The target is the FeoA domain protein from Eubacteriales.

Target sequence: MPISFVTEGKSVKIKNIQMNEKMGKKIKEMGFNIGADVEVVKNDGASLILGIQGSRVAISRGMAQKIIVE

Starting nanobody sequence: QGQLVESGGGLVQPGGSLRLSCADAGDLFSWFAMAWYRQAPGKERELVARITTGGSTYYADFVKGRFTISRDNAKSTLYLQMNSLKPEDTAMYYCARIIDADPDDWFEYWGQGTRVTVSA

Every structure and binding verdict here comes from prediction, not measurement.

## Variant 1

Problem: In the starting baseline, binder L28 (CDR1) touches target K25 and E29, while binder R97 (CDR3) salt-bridges target E29 and touches M30. Is L28W with R97Q bad news for binding?

Solution: Yes, predicted binding declines. No reliable pose emerges, and either edit could be responsible.

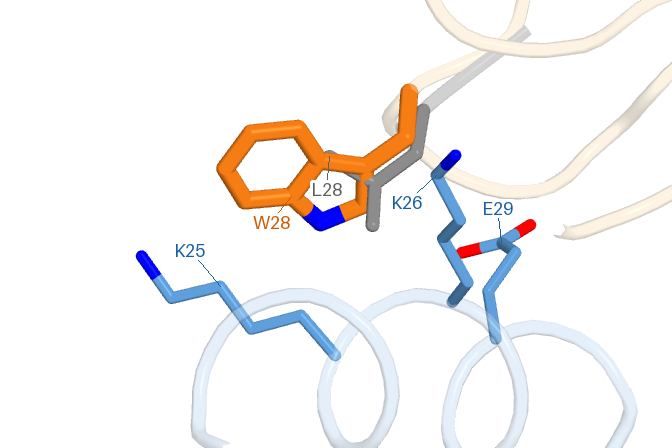
L28W is overlaid on the baseline pose near target K25, K26 and E29, with the old side chain gray, the new orange and target residues blue. The close-ups each come from a single predicted structure, whose polar contacts are dashed; some don't hold up in repeat predictions, and the text doesn't count them.

## Variant 2

Problem: R97N alone replaces the arginine paired with target E29. Better binder, worse binder, or equivalent?

Solution: A worse predicted binder, without a dependable pose. Short, neutral asparagine probably cannot replace arginine's reach and charge beside this acidic helix residue.

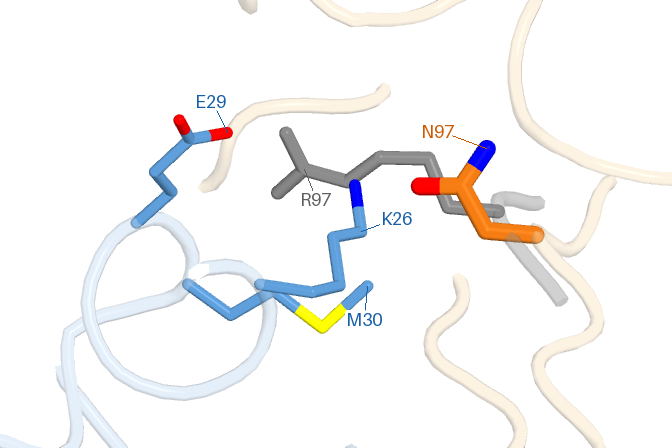
R97N is shown with target K26, E29 and M30.

## Variant 3

Problem: In CDR3, I99 touches target M23 and K26, while D105 touches target M63 and salt-bridges K66. Would you expect I99L with D105S to loosen the hold?

Solution: Yes, the modelled hold loosens, and the pose is uncertain. The lost charge or altered branching may be responsible.

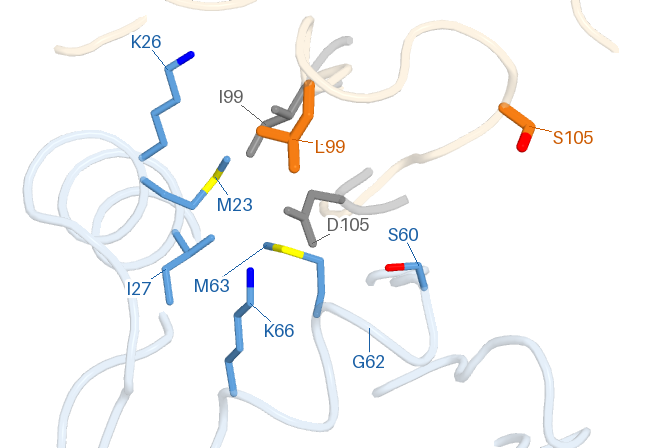
I99L and D105S are overlaid on the baseline pose near target M23, K26, M63 and K66.

## Variant 4

Problem: Binder R97 pairs with target E29, while Y109 (CDR3) lies against target M30, S55 and V57, hydrogen-bonding to S55. Does R97P with Y109F improve on the baseline?

Solution: No, computed binding declines, with no trustworthy pose. Losing the charge or the hydroxyl could matter, as could proline's backbone constraint.

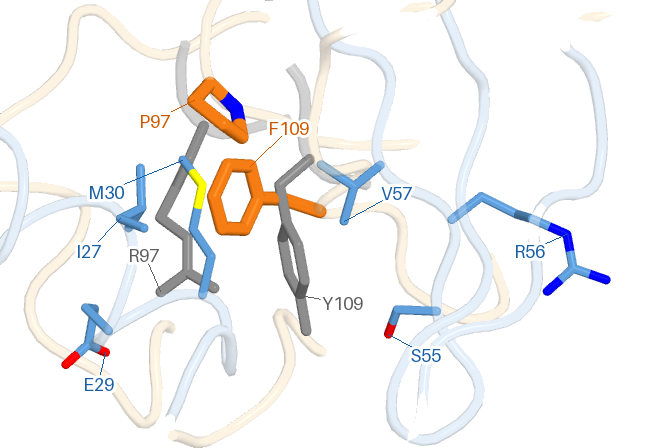
R97P and Y109F are overlaid on the baseline pose near target E29, M30, S55 and V57.

## Variant 5

Problem: Binder L28 touches target K25 and E29, and W106 (CDR3) covers target S47, A58, I59 and S60. Is L28Y with W106N better, worse, or a tie?

Solution: Worse, by prediction, and no clear pose forms. Asparagine probably covers these strands poorly, though L28Y may contribute.

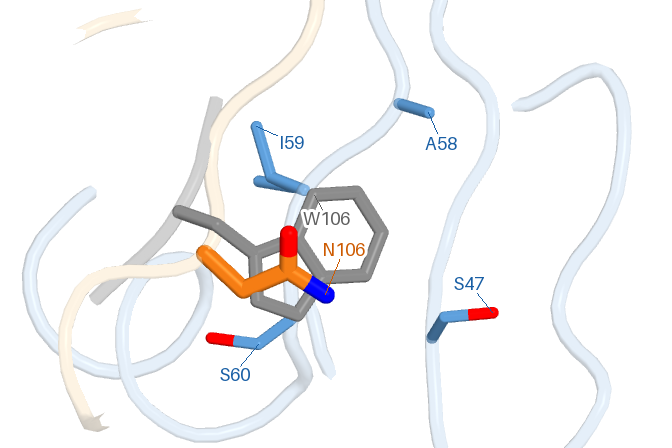
W106N is shown with target S47, A58, I59 and S60.

## Variant 6

Problem: Binder F32 (CDR1) rests against target helix residues K26, E29 and M30. Is F32S bad news?

Solution: Yes, predicted binding weakens. The pose is unresolved, but small, polar serine likely leaves this helix face uncovered.

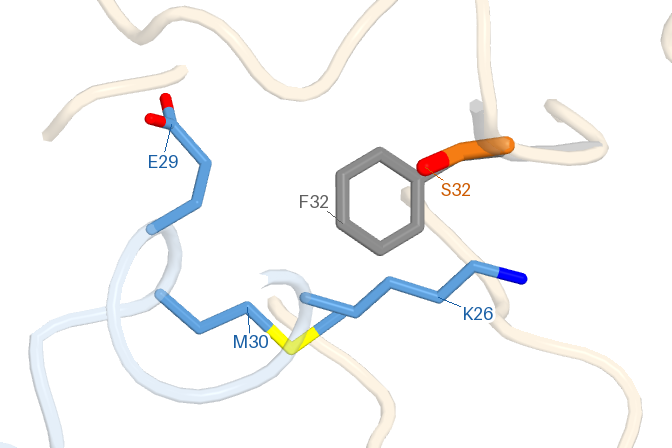
F32S is overlaid on the baseline pose near target K26, E29 and M30.

## Variant 7

Problem: D105R reverses the charge that pairs with target K66 beside M63. Better binder, worse binder, or equivalent?

Solution: A worse computed binder, lacking a reliable pose. Arginine plausibly turns attraction to the lysine into repulsion.

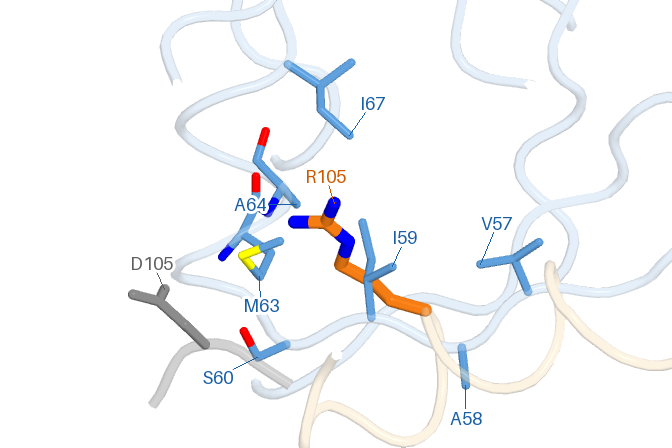
D105R is overlaid on the baseline pose near target I59, S60 and M63.

## Variant 8

Problem: Binder I99 touches target M23 and K26, while F107 (CDR3) sits among target I27, M30, F32, V57, I59 and M63. Would I99R with F107Y loosen the hold?

Solution: Yes, the predicted hold loosens, with no convincing pose. A charge or a hydroxyl may be costly to bury in these largely nonpolar surroundings.

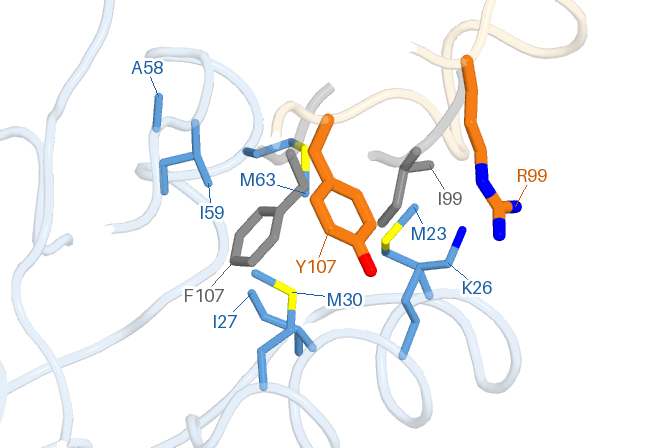
I99R and F107Y are shown with target M23, K26, I27, M30 and I59.

## Variant 9

Problem: Binder D27 (CDR1) hydrogen-bonds through its backbone to target E29, with their negative charges close together. Does D27E improve on the baseline?

Solution: Yes, predicted binding improves greatly, and D27E enters the baseline. The backbone bond stays, the like charges separate, and binder L28 gains a backbone bond to target E29, although binder W110 loses contact with target V57. Reduced repulsion may help in this setting, but hardly explains so large a gain.

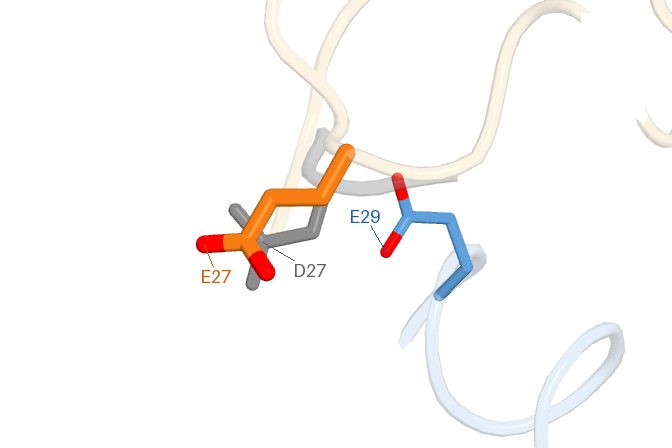
D27E is shown with target E29.

## Variant 10

Problem: Binder Y58 (CDR2) makes no lasting target contact, while F107 fills the hydrophobic pocket between the target's helices and strand. Is Y58N with F107M better, worse, or a tie?

Solution: Far better, by prediction, and both edits join the baseline. N58 still makes no lasting contact, M107 touches the same pocket residues, and binder R97 gains a hydrogen bond to target E29's backbone. Flexible methionine may fit more comfortably, but neither edit is tested alone.

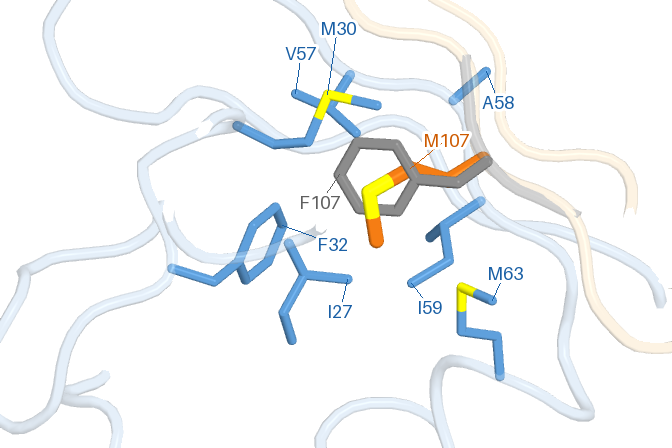
F107M is shown with target I27, M30, F32, V57, I59 and M63.

## Variant 11

Problem: The backbone of binder D104 (CDR3) bonds to target S60 and M63, while W106 covers target S47 and A58 through S60. Is D104T with W106S bad news?

Solution: Yes, modelled binding falls sharply. Both positions keep their backbone bonds, but S106 loses the ring's packing, which is the likelier cause.

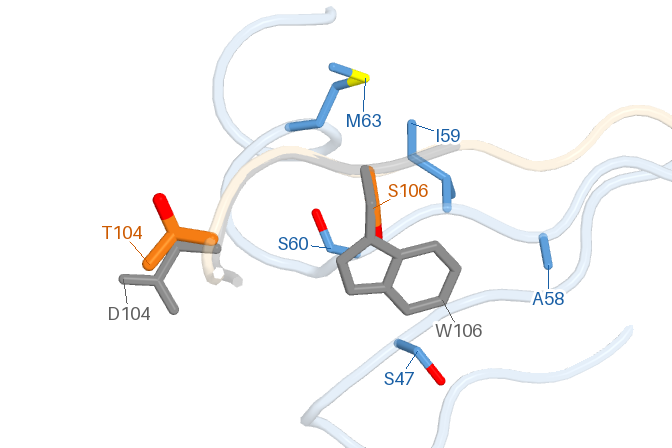
D104T and W106S are shown with target S47, A58, I59, S60 and M63.

## Variant 12

Problem: Binder F32 touches target K26, E29 and M30, and W106 covers target S47 and A58 through S60. Evaluate F32Y with W106Y: better, worse, or equivalent?

Solution: About equivalent in prediction, so the baseline stays. Y32 trades packing against target E29 for a hydrogen bond, and binder R97 trades its bond to E29's backbone for a salt bridge. Y106 keeps target I59 and S60 but loses S47 and A58. Both rings may be adequate, or gains may offset losses.

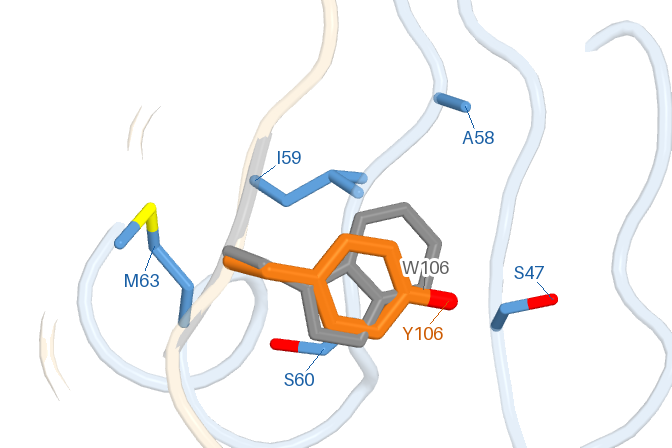
W106Y is shown with target S47, A58, I59 and S60.

## Variant 13

Problem: Binder F32 lies against target K26, E29 and M30, and M107 fills the hydrophobic pocket. Would F32S with M107F loosen the hold?

Solution: Yes, the computed hold loosens greatly, leaving no dependable pose. Both may contribute, since F32S hurts alone and M107F undoes part of variant 10.

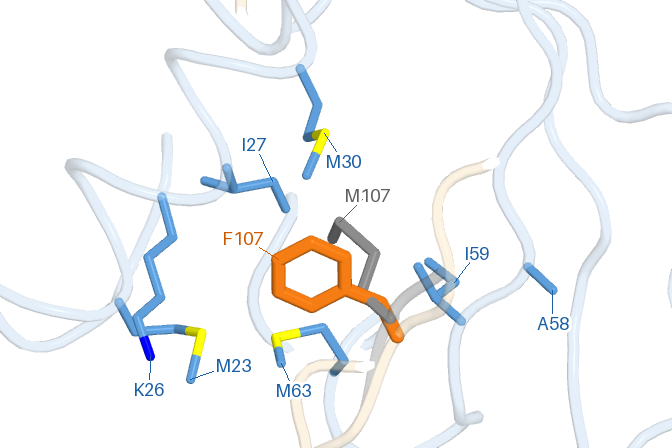
M107F is shown with target I27, M30, I59 and M63.

## Variant 14

Problem: Binder E108 (CDR3) pairs backbones with target A58, while Y109 touches target M30, S55 and V57 and hydrogen-bonds to S55. Does E108V with Y109M improve on the baseline?

Solution: Yes, predicted binding improves, and both edits are kept. V108 preserves the backbone pairing, M109 keeps the packing without the hydrogen bond, and binder W110 regains target V57. Valine may favor the strand shape, or methionine may suit the nonpolar surface.

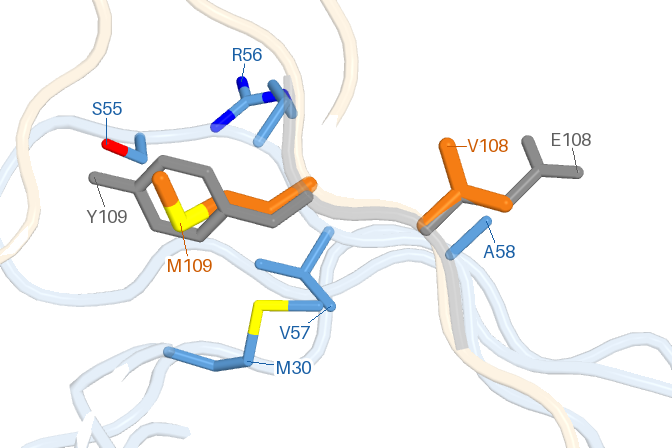
E108V and Y109M are shown with target M30, S55, V57 and A58.

## Variant 15

Problem: Binder E27 bonds through its backbone to target E29. Is the reversal E27D better, worse, or a tie?

Solution: A predicted tie, so E27 stays. The bond persists and the like charges are close again. Compared with variant 9, this suggests that the intervening edits make this position less sensitive.

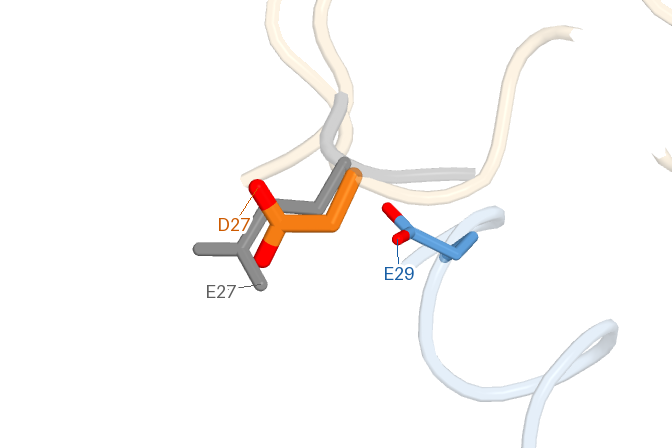
E27D is shown with target E29.

## Variant 16

Problem: Binder I99 now touches target M23, K26, I27 and M30, while D105 bonds to target M63's backbone and salt-bridges K66. Is I99E with D105G bad news?

Solution: Yes, predicted binding drops steeply. The pose shifts, E99 touches target M63 instead, and G105 makes no lasting contact. Charging a nonpolar contact and removing the salt bridge could both be costly.

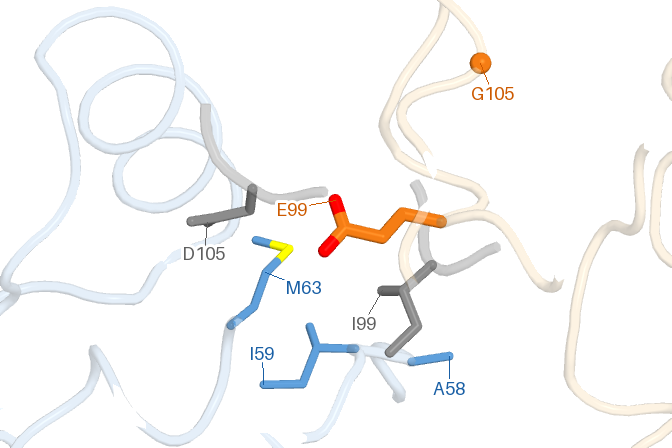
I99E and D105G are shown near target A58, I59 and M63, with the old binder overlaid on the new pose.

## Variant 17

Problem: Binder G26 (CDR1) grazes target E29, while R97 bonds to that residue's backbone and touches target M30. Evaluate G26K with R97Y: better, worse, or equivalent?

Solution: A worse modelled binder. K26 packs against target E29 and bonds to its backbone, but Y97 keeps only target M30, and binder E27 and L28 lose their bonds to E29. The new contact apparently cannot make up for the disrupted network.

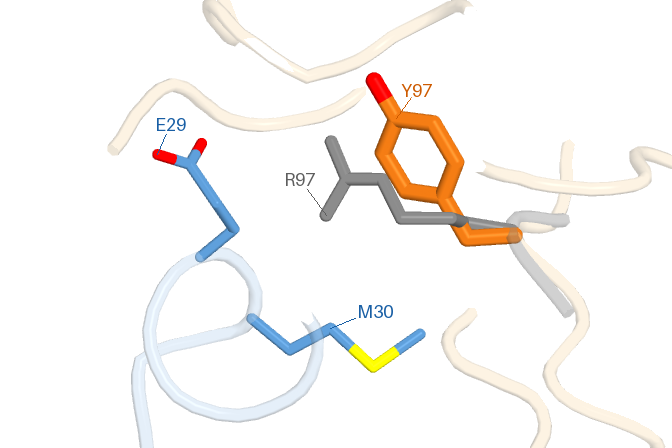
R97Y is shown with target E29 and M30.

## Variant 18

Problem: Binder F32 touches target K26 and E29, and R97 contacts target E29 and M30. Would F32W with R97N loosen the hold?

Solution: Yes, the predicted hold loosens. W32 touches target K26 and M30, while N97 loses the bond to E29 and only brushes M30. Variant 2 makes R97N the likelier cause, though F32W is not tested alone.

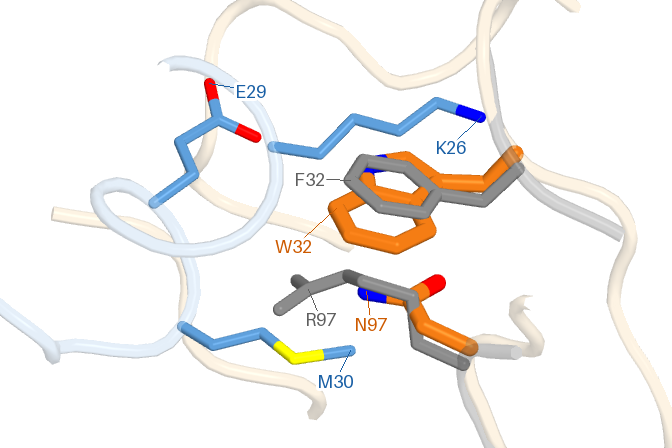
F32W and R97N are shown with target K26, E29 and M30.

## Variant 19

Problem: Binder I99 lies against target M23, K26, I27 and M30, and M107 fills the neighboring pocket. Does I99P with M107G improve on the baseline?

Solution: No, computed binding declines severely, with no reliable pose. Glycine presumably empties the pocket, and proline may distort CDR3.

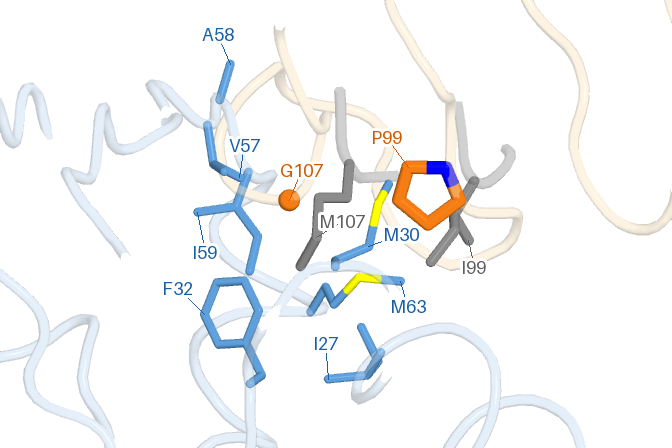
I99P and M107G are overlaid on the baseline pose near target I27, M30, F32, V57, I59 and M63.

## What the predictions favor

The best design is variant 14, carrying D27E, Y58N, F107M, E108V and Y109M. It has a confidently modelled interface and is predicted to bind far better than the start.

Final sequence: QGQLVESGGGLVQPGGSLRLSCADAGELFSWFAMAWYRQAPGKERELVARITTGGSTNYADFVKGRFTISRDNAKSTLYLQMNSLKPEDTAMYYCARIIDADPDDWMVMWGQGTRVTVSA

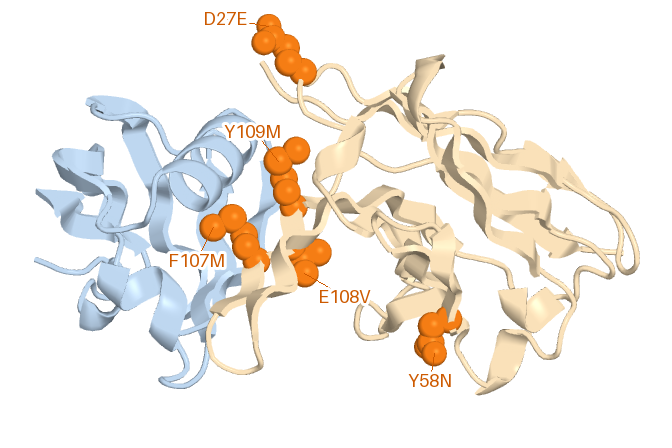
The final complex shows the target in pale blue and the binder in pale orange, with side chains changed from the start as orange spheres.

The predictions favor a CDR3 that covers the target's hydrophobic surface, with isoleucine at 99, an aromatic ring at 106, and methionine at 107 and 109, although each methionine arrives with a second edit. The backbones of binder W106, V108 and framework W110 pair with target S60, A58 and R56.

Around this core, they favor binder R97 beside target E29, binder D105 opposite target K66, and an aromatic ring at binder position 32 against the helix. Glutamate at binder position 27 helps the starting design but matters little in the final one.

They disfavor shrinking the binder's side chains at 32, 106 or 107, placing a charge at 99, replacing the arginine at 97, and removing the acid at 105. The warnings at 32, 97 and 105 have support from single edits, while the others are inferred from pairs.